User: My target is a DUF503 domain-containing protein from Thermodesulfobacteriota: MVVGIAKIEIFFPEPNSLKSKRKILKALIHKLESQFKKISLAEVDGHDLWQKTTLGISIVGKDQKFVDSKLTSILNFIKNDGNIEIIKAEIDFISY

My starting binder is this nanobody: EVQLVESGGGLVQAGGFLRLSCELRGSTFDIDAMAWFRQAPGKEREFVAGMASSTKYAEFVKGRFTISRDNAKSTVYLQMSSLKPEDTAIYFCARVLNGYGGPGGFLILYWGRGTQVTVSS

Folding the sequences together gives this model.
């Protein structure tokens, strides 16, 4: 059993208010939860920042190949959103 | 936890060769993009070579180093030749995403532990 963990720092180039950033972020989270089943996802930092947030993601899988591939697909999906930019990502794996 | 394990470093005389290996632990897989970086004491990590849909090399290593991979072994190699004392560094393997503005055009996802290369004059 492998647990994959990602901590993703996201930049929002367009919003001019906290409300507009949160609207974009809410839409992104909804898309992620719709496209990727059985993931744990939370905003872990930057709740009060107009142009930045940090997302935490965890997934469990049978082996590292599956978990790495799924995390990579999630990162590519975020990259292709069009309303945000990934500025940093950190990934780790834990075997049980 | 470290998921990438570098090996093949050591002490070599100037003009010599080394082959570095980077193994992904615990599985075989197709790797979209992998890169080699190095860090000399007191300096920042710098891009050496990367492999995605094509290969890329830092200007300072053109013609001396070759990146390659063996997907059956989940291993990426850095073949180093014509080594110079200024190549002395810890060499790190990294799993990366292509198409970013970071070092070598990559977003760094995670690093290996590094392997020491020392080139004596």
């Amino acid at each position: 059993m492998v647990v994959g963990i990602a901590k993703i720092e996201i930049f929002f180039p367009e919003p001019n208010s906290l409300k507009s950033k949160r609207k974009i972020l809410k839409a992104l989270i909804h898309k992620l939860e719709s496209q990727f089943k059985k993931i744990s996802l939370a905003e872990v930092d930057g709740h009060d920042l107009w142009q930045k947030t940090t997302l935490g993601i965890s997934i469990v899988g049978k082996d590292q190949k599956f978990v790495d591939s799924k995390l990579t697909s999630i990162l590519n999906f975020i990259k292709n959103d069009g309303n945000i930019e990934i500025i940093k990502a950190e990934i780790d794996f834990i075997s049980y | 936890e470290v998921q990438l394990v570098e090996s093949g470093g050591g002490l070599v005389q100037a003009g010599g060769f080394l082959r570095l290996s980077c193994e992904l632990r615990g599985s075989t897989f197709d790797i979209d993009a992998m890169a080699w970086f190095r860090q000399a004491p007191g300096k920042e990590r710098e891009f050496v070579a990367g492999m995605a849909s094509s290969t890329k090399y830092a200007e300072f290593v053109k013609g001396r180093f070759t990146i390659s991979r063996d997907n059956a072994k989940s291993t990426v190699y850095l073949q180093m030749s014509s080594l110079k004392p200024e190549d002395t560094a810890i060499y790190f393997c990294a799993r990366v995403l292509n198409g970013y503005g970071g070092p070598g055009g990559f977003l760094i996802l995670y690093w290996g532990r590094g392997t020491q290369v020392t080139v004596s004059s």

Where is the site?

Advisor: It spans a helical stretch of the target, from Gln64 to Lys79, and strand residues from Glu85 to Ser95. The starting nanobody has no reliable placement on it. All structures and changes in binding described here come from computation, not experiment. Numbering runs sequentially along each chain rather than following an antibody scheme.

User: What does Arg95→Asn + Leu107→Met do in the binder?

Advisor: Predicted affinity falls. Both replacements are in CDR3, but neither design settles convincingly on the target, so no contacts explain the drop. The starting design remains the parent sequence, meaning the best so far, on which each new variant is built.

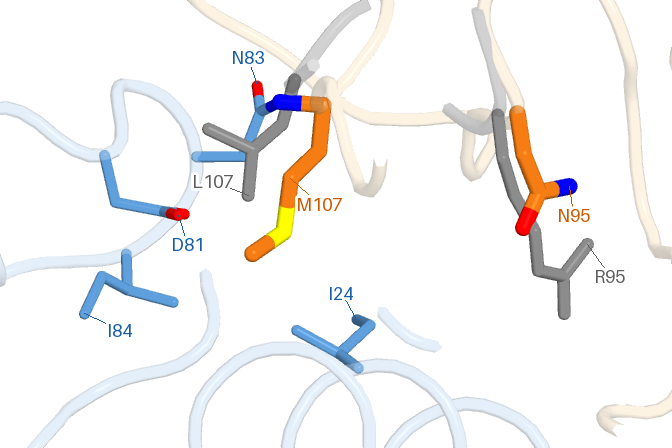
Arg95→Asn + Leu107→Met, with the old binder overlaid on the new pose, old side chains in gray, new ones in orange, and target Ile24, Asp81, Asn83 and Ile84 in blue. The close-ups each come from a single predicted structure, whose polar contacts are dashed; a bond that most other predictions lack is treated as absent in the text.

User: What about Asp32→Glu + Tyr100→Phe?

Advisor: This variant comes out ahead in the prediction and becomes the parent sequence. A defined pose appears, with Phe100 in CDR3 resting against target Lys79 and Ile86, and Glu32 in CDR1 grazing target Thr72. Phenylalanine lacks tyrosine's hydroxyl and may better suit isoleucine and lysine's hydrocarbon stem, though either replacement could be responsible.

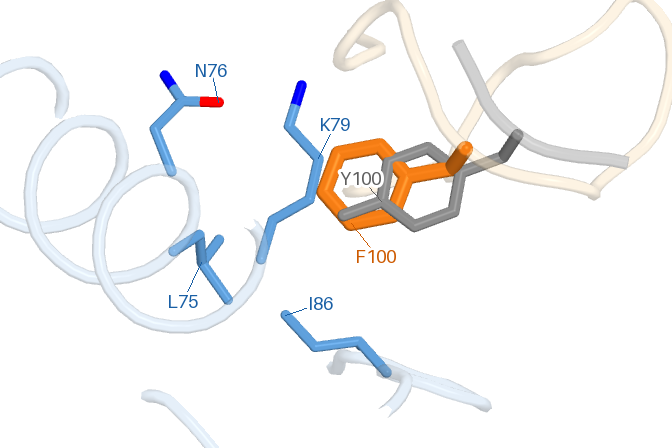
Tyr100→Phe beside target Leu75, Asn76, Lys79 and Ile86.

User: And Leu107→Met + Leu109→Trp?

Advisor: Predicted affinity falls sharply. In the parent sequence, these CDR3 leucines lie along the target's strand, Leu107 against Ile86, Lys88 and Ala89, and Leu109 against Ile91. The variant has no dependable pose, perhaps because the longer or bulkier side chains fit poorly.

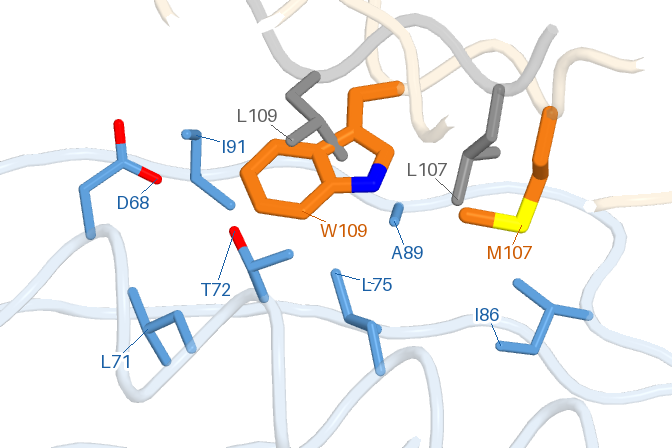
Leu107→Met + Leu109→Trp near target Leu75, Ile86, Ala89 and Ile91.

User: How does Asp30→Ser + Phe100→Ser fare?

Advisor: It is predicted to weaken binding, and its placement becomes uncertain. Asp30 in CDR1 forms a salt bridge with target Lys65, while Phe100 covers target Lys79 and Ile86. Small, neutral serine supplies neither the charge nor the broad nonpolar surface.

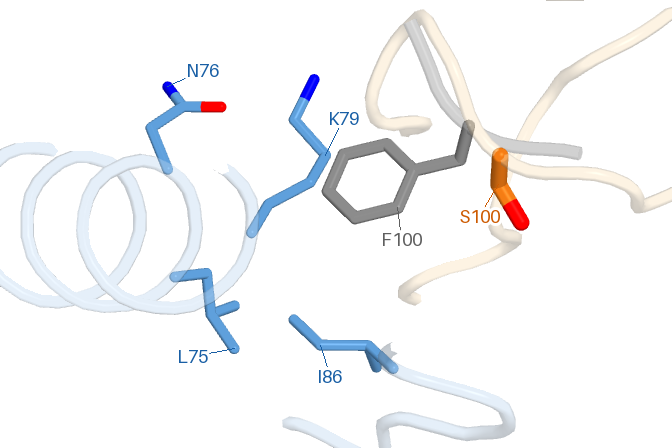
Phe100→Ser with target Leu75, Asn76, Lys79 and Ile86.

User: What happens with Gly26→Ile + Gly101→Arg?

Advisor: Predicted affinity rises substantially, and both replacements are carried forward. Neither glycine has a lasting target contact. Now Ile26 in CDR1 leans on target Gln64 and Asp68, and the positive Arg101 in CDR3 lies against target Glu85, forming a salt bridge. Binder Glu1 also reaches target Ile94, while binder Asn98 loses a backbone hydrogen bond to target Lys79. Either new side chain could drive the gain.

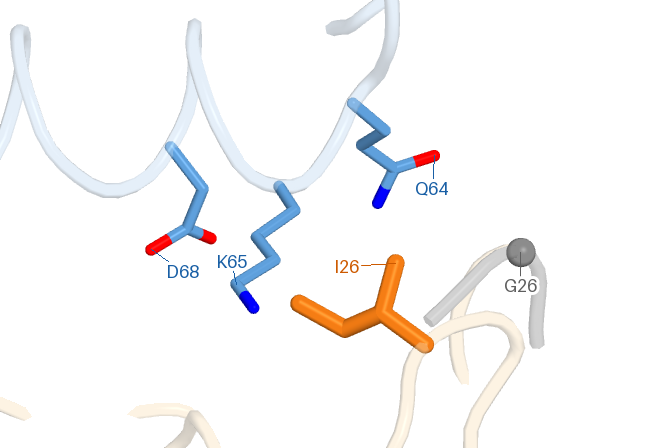
Gly26→Ile beside target Gln64, Lys65 and Asp68.

User: And Ile31→Val + Lys56→Arg + Leu109→Tyr?

Advisor: This is predicted to strengthen binding greatly, making it the new parent sequence. Leu109 engages only target Ile91, through packing and a hydrogen bond between backbones. Tyr109 gives up that bond but contacts target Asp68, Leu71, Thr72, Leu75, Ile91 and Phe93, and hydrogen-bonds to Asp68's side chain and backbone. Its ring thus bridges helix and strand.

Binder Phe100 gains target Leu75, while binder Ile26 and Tyr110 let go of target Asp68, and Tyr110 also leaves target Ile91. Val31 in CDR1 loses a faint touch on target Asp68, and position 56 in CDR2 has no regular contact either way. Tyr109 is the likeliest contributor, although it is not tested alone.

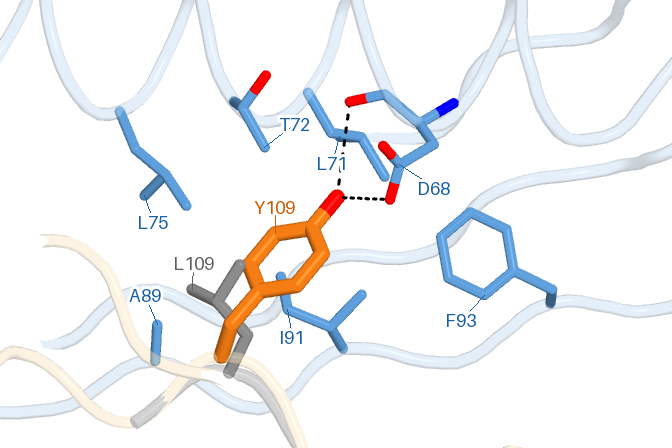
Leu109→Tyr among target Asp68, Leu71, Leu75, Ile91 and Phe93.

User: What about Phe100→Ala + Arg101→Ile?

Advisor: It comes out far behind in the prediction, without a trustworthy pose. Alanine removes the ring lying on target Leu75, Lys79 and Ile86, and isoleucine cannot pair with the charge of target Glu85.

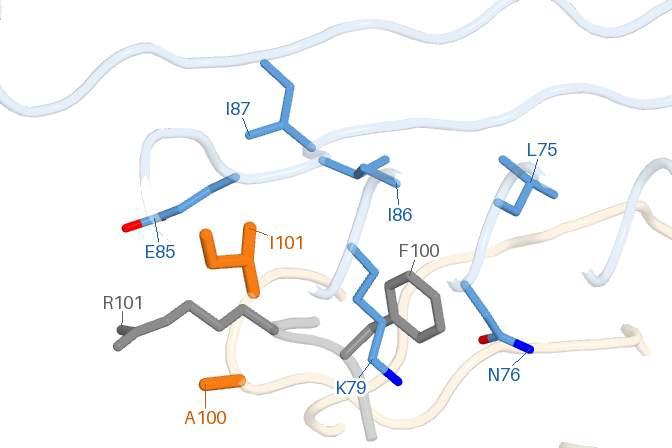
Phe100→Ala + Arg101→Ile near target Leu75, Lys79, Glu85 and Ile86.

User: How does Leu97→Val + Phe100→Ser + Tyr109→Met compare?

Advisor: Predicted affinity falls steeply. In CDR3, Leu97 touches target Thr72 and Leu75, whereas Val97 meets Leu75 and Lys79. Ser100 only brushes target Ile86. Met109 keeps target Thr72, Leu75 and Ile91 but lacks tyrosine's bonds to Asp68. New hydrogen bonds elsewhere apparently cannot offset the loss of two rings.

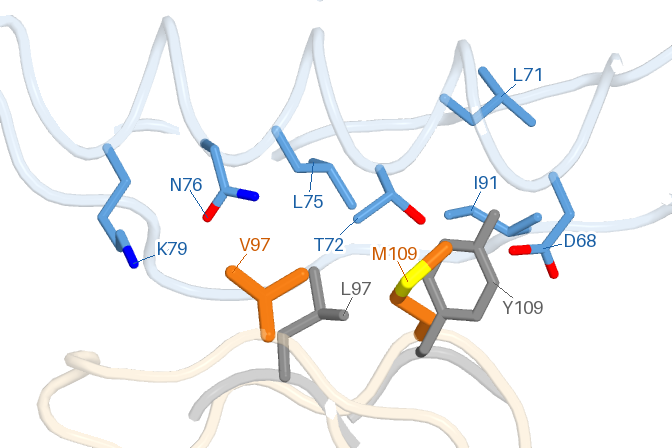
Leu97→Val + Tyr109→Met with target Asp68, Thr72, Leu75 and Ile91.

User: And Asn98→His + Tyr109→Leu?

Advisor: The pair is predicted to weaken binding considerably. Position 98 in CDR3 just skims target Lys79 with either residue. Leu109 regains its backbone bond to target Ile91 but loses the helix contacts, which probably explains the drop, even though binder Tyr110 picks up a hydrogen bond to target Asp68.

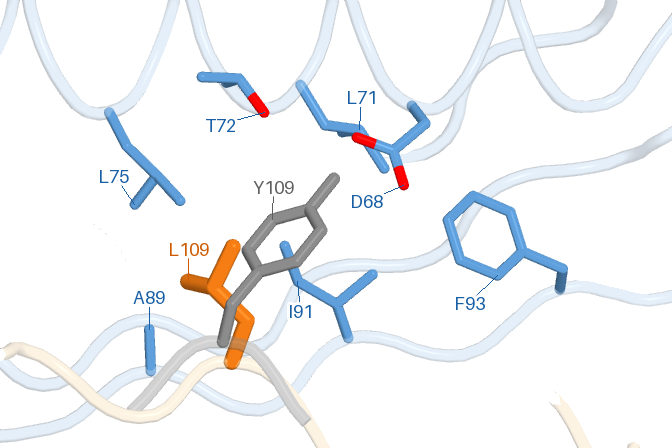
Tyr109→Leu among target Asp68, Leu71, Leu75 and Ile91.

User: What does Tyr109→Asp + Tyr110→Phe do?

Advisor: Predicted affinity falls a long way, and no clear pose remains. Asp109 removes the bridging ring and would put a negative charge near target Asp68, a plausible repulsion. Its CDR3 neighbor Tyr110 rests on target Phe93 in the parent sequence, but the effect of losing that hydroxyl cannot be separated.

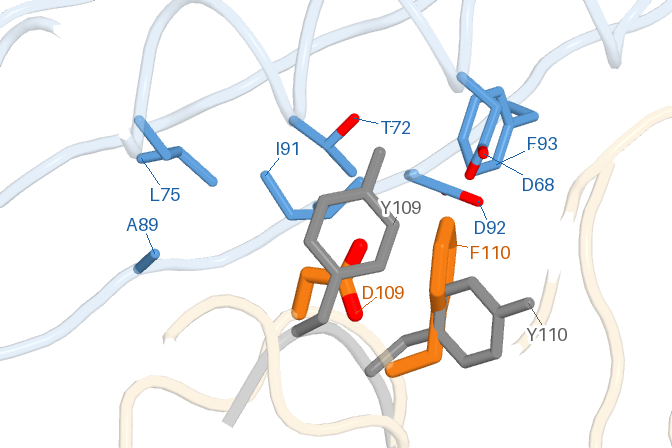
Tyr109→Asp + Tyr110→Phe overlaid on the parent pose, near target Asp68, Ile91 and Phe93.

User: What about Phe100→His + Leu107→Val?

Advisor: This variant comes out well behind in the prediction, and its pose shifts. The more polar His100 leaves target Leu75, Lys79 and Ile86 for Glu85. The shorter Val107 keeps target Ile86 and Lys88 but trades Ala89 for Ile87. Binder Glu1 also loses its hold on target Asp92, Phe93 and Ile94.

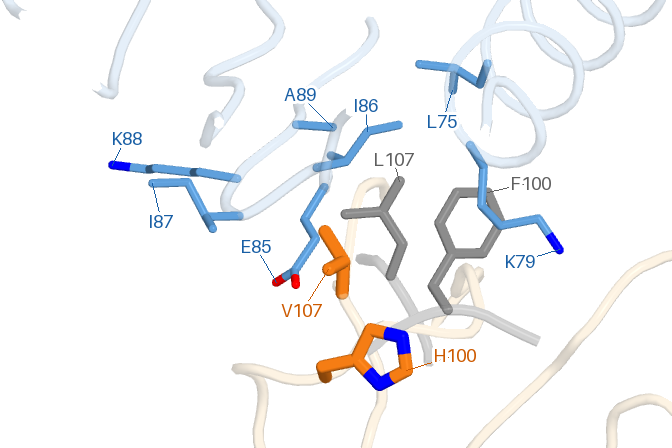
Phe100→His + Leu107→Val beside target Lys79, Glu85, Ile86 and Lys88.

User: And Phe100→Trp + Tyr110→Ile?

Advisor: Binding is predicted to weaken markedly. Trp100 stays on target Ile86 and hydrogen-bonds to its backbone, but loses Leu75 and Lys79, suggesting that the larger ring sits less well. Ile110 contacts target Ile91 instead of Phe93, and binder Glu1 slips off the strand's end.

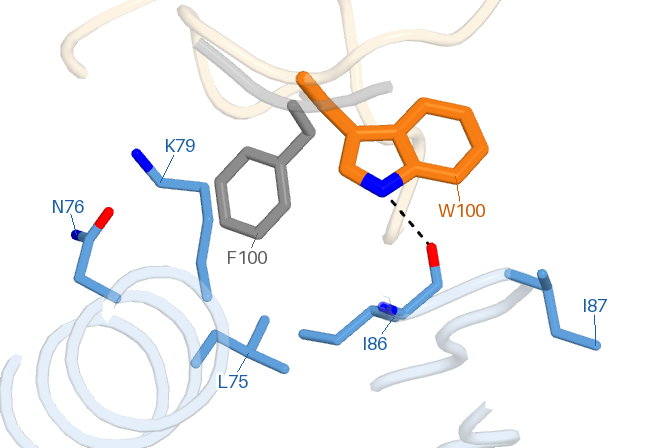
Phe100→Trp with target Leu75, Lys79, Ile86 and Ile87.

User: How does Phe100→Asp + Leu107→Ile + Ile108→Phe fare?

Advisor: There is a large fall in predicted affinity. Asp100 makes no sustained contact, as might be expected of a short, charged group on a largely nonpolar patch. Ile107 retains target Ile86 and Lys88 but loses Ala89. Position 108, also in CDR3, hardly reaches target Ala89 before or after.

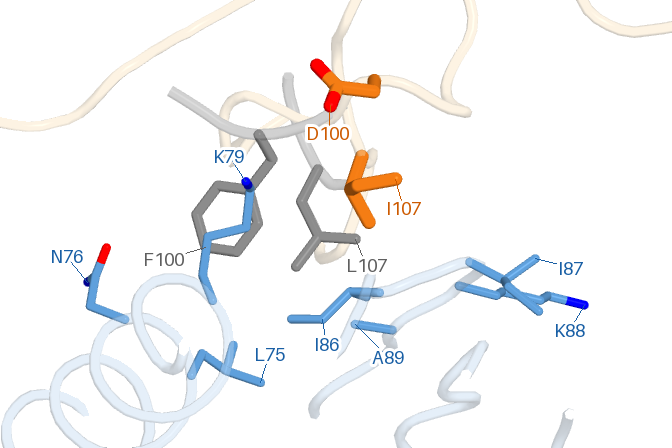
Phe100→Asp + Leu107→Ile near target Leu75, Lys79, Ile86 and Ala89.

User: What happens with Leu107→Met + Tyr109→Trp?

Advisor: It lands far behind in the prediction and cannot be placed reliably. Tryptophan may be too bulky for tyrosine's place between target Asp68 and Ile91, and flexible methionine may follow the strand less well than leucine.

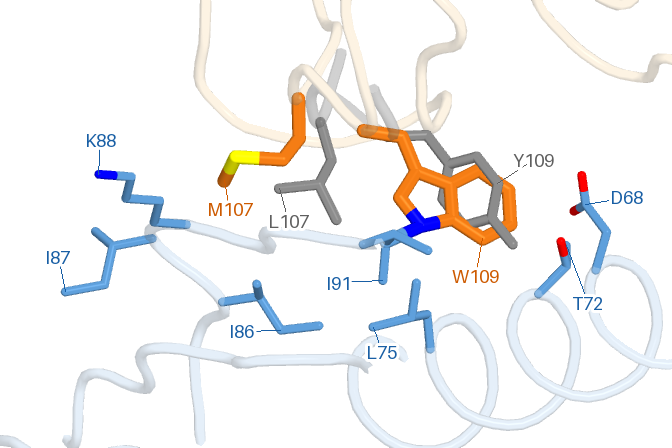
Leu107→Met + Tyr109→Trp beside target Asp68, Leu75, Ile86 and Ile91.

User: And Arg101→Phe + Ile108→Val?

Advisor: Predicted affinity falls heavily, leaving the pose unresolved. Phenylalanine cannot reproduce arginine's salt bridge to target Glu85. Since Ile108 only grazes target Ala89, the lost charge pair seems the likelier cause.

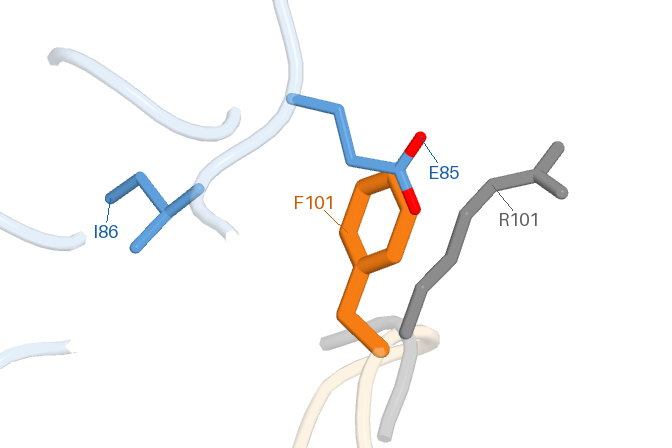
Arg101→Phe overlaid on the parent pose, beside target Glu85 and Ile86.

User: What about Ile26→Gly + Tyr109→Leu?

Advisor: Restoring these starting residues is predicted to weaken binding greatly. Gly26 gives up only a light touch on target Gln64. Leu109 again holds just target Ile91, and binder Phe100 loses target Leu75. This largely reverses the contact changes that accompany Tyr109, supporting its importance.

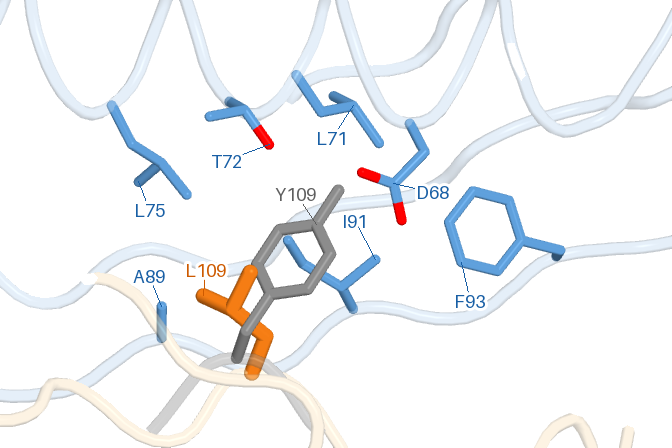
Tyr109→Leu with target Asp68, Thr72, Leu75 and Ile91.

User: How does Arg95→Thr + Gly99→Asn + Phe100→Asp compare?

Advisor: It trails by a wide margin in the prediction, with no settled pose. These CDR3 replacements remove Arg95's salt bridge to target Asp68 and Phe100's nonpolar contacts. Gly99 scarcely meets target Lys79, though replacing it could restrict the loop's shape.

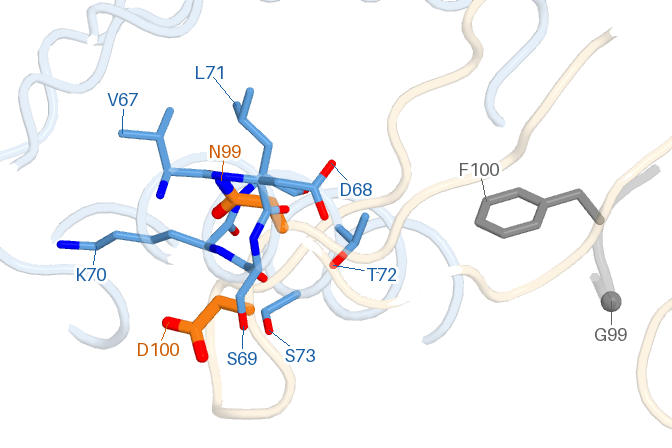
Gly99→Asn + Phe100→Asp overlaid on the parent pose, with target residues Val67 through Ser73.

User: And Leu97→Phe + Arg101→Lys + Ile108→Thr?

Advisor: Predicted affinity falls sharply, which the local contacts do not explain. Phe97 keeps target Thr72 and Leu75 and adds Ile91, Lys101 preserves the salt bridge to target Glu85 with less packing, and Thr108 still brushes target Ala89. Hydrogen bonds appear elsewhere, but binder Glu1 stops resting on target Phe93, Ile94 and Ser95, which may contribute.

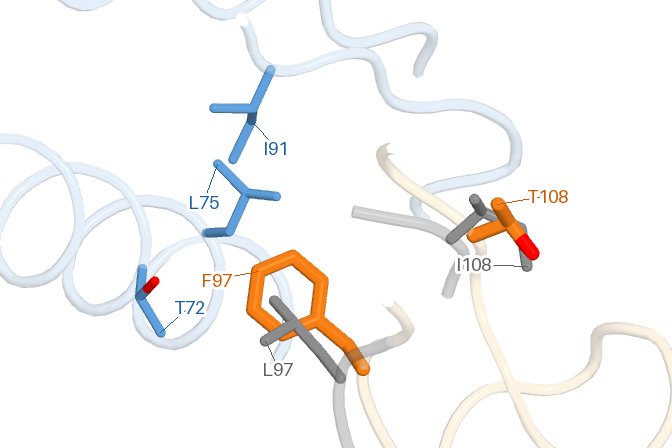
Leu97→Phe + Ile108→Thr near target Thr72, Leu75 and Ile91.

User: What does Ile26→Trp + Tyr109→Phe do?

Advisor: It is predicted to weaken binding substantially, even though Trp26 spreads across target Gln64, Lys65 and Asp68. Phe109 still meets target Asp68, Leu71, Leu75 and Ile91, but loses Thr72, Phe93 and the hydrogen bonds to Asp68. That suggests tyrosine's hydroxyl matters, although Trp26 and binder Glu1's lost strand contacts may share the blame.

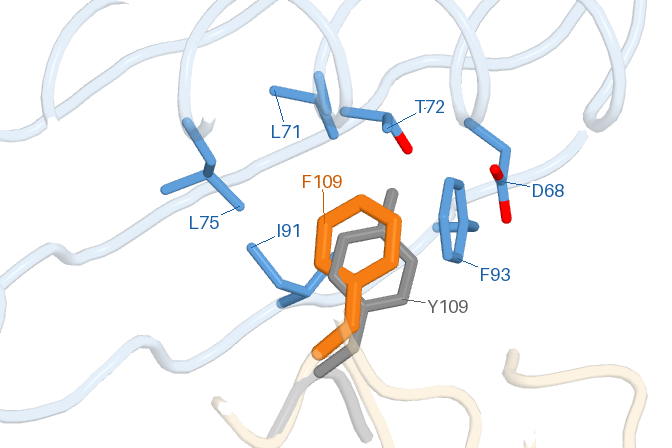
Tyr109→Phe among target Asp68, Leu71, Leu75 and Ile91.

User: Which design is best overall?

Advisor: The parent sequence carrying Gly26→Ile + Ile31→Val + Asp32→Glu + Lys56→Arg + Tyr100→Phe + Gly101→Arg + Leu109→Tyr comes out far ahead of the start in the prediction, with a confidently modelled interface.

Its sequence is: EVQLVESGGGLVQAGGFLRLSCELRISTFDVEAMAWFRQAPGKEREFVAGMASSTRYAEFVKGRFTISRDNAKSTVYLQMSSLKPEDTAIYFCARVLNGFRGPGGFLIYYWGRGTQVTVSS

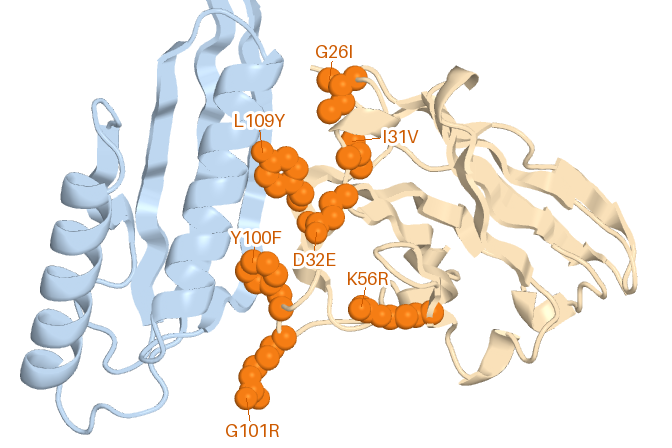
The whole final complex, with the target pale blue, the binder pale orange and side chains that differ from the start as orange spheres.

User: So what does this target want from a binder?

Advisor: The predictions favor a CDR3 that covers the nonpolar surface between helix and strand. Tyrosine suits binder position 109, where it reaches target Leu71, Leu75, Ile91 and Phe93 while hydrogen-bonding to Asp68. Phenylalanine suits position 100, against target Leu75, Lys79 and Ile86. Binder Leu97 adds packing along the helix, and Leu107 and Tyr110 along the strand.

Around that core, the favored design matches charges: binder Arg101 with target Glu85, binder Arg95 with target Asp68, and binder Asp30 with target Lys65. The binder's framework also takes part, with Glu1 along target Asp92 to Ser95 and Gln3 hydrogen-bonded to target Gln64.

The predictions disfavor variants with small, polar or oversized residues at 100, substitutes for Tyr109 or Leu107, or loss of Arg101, even when the replacement looks conservative. Because every variant combines replacements, these preferences for individual positions remain inferences.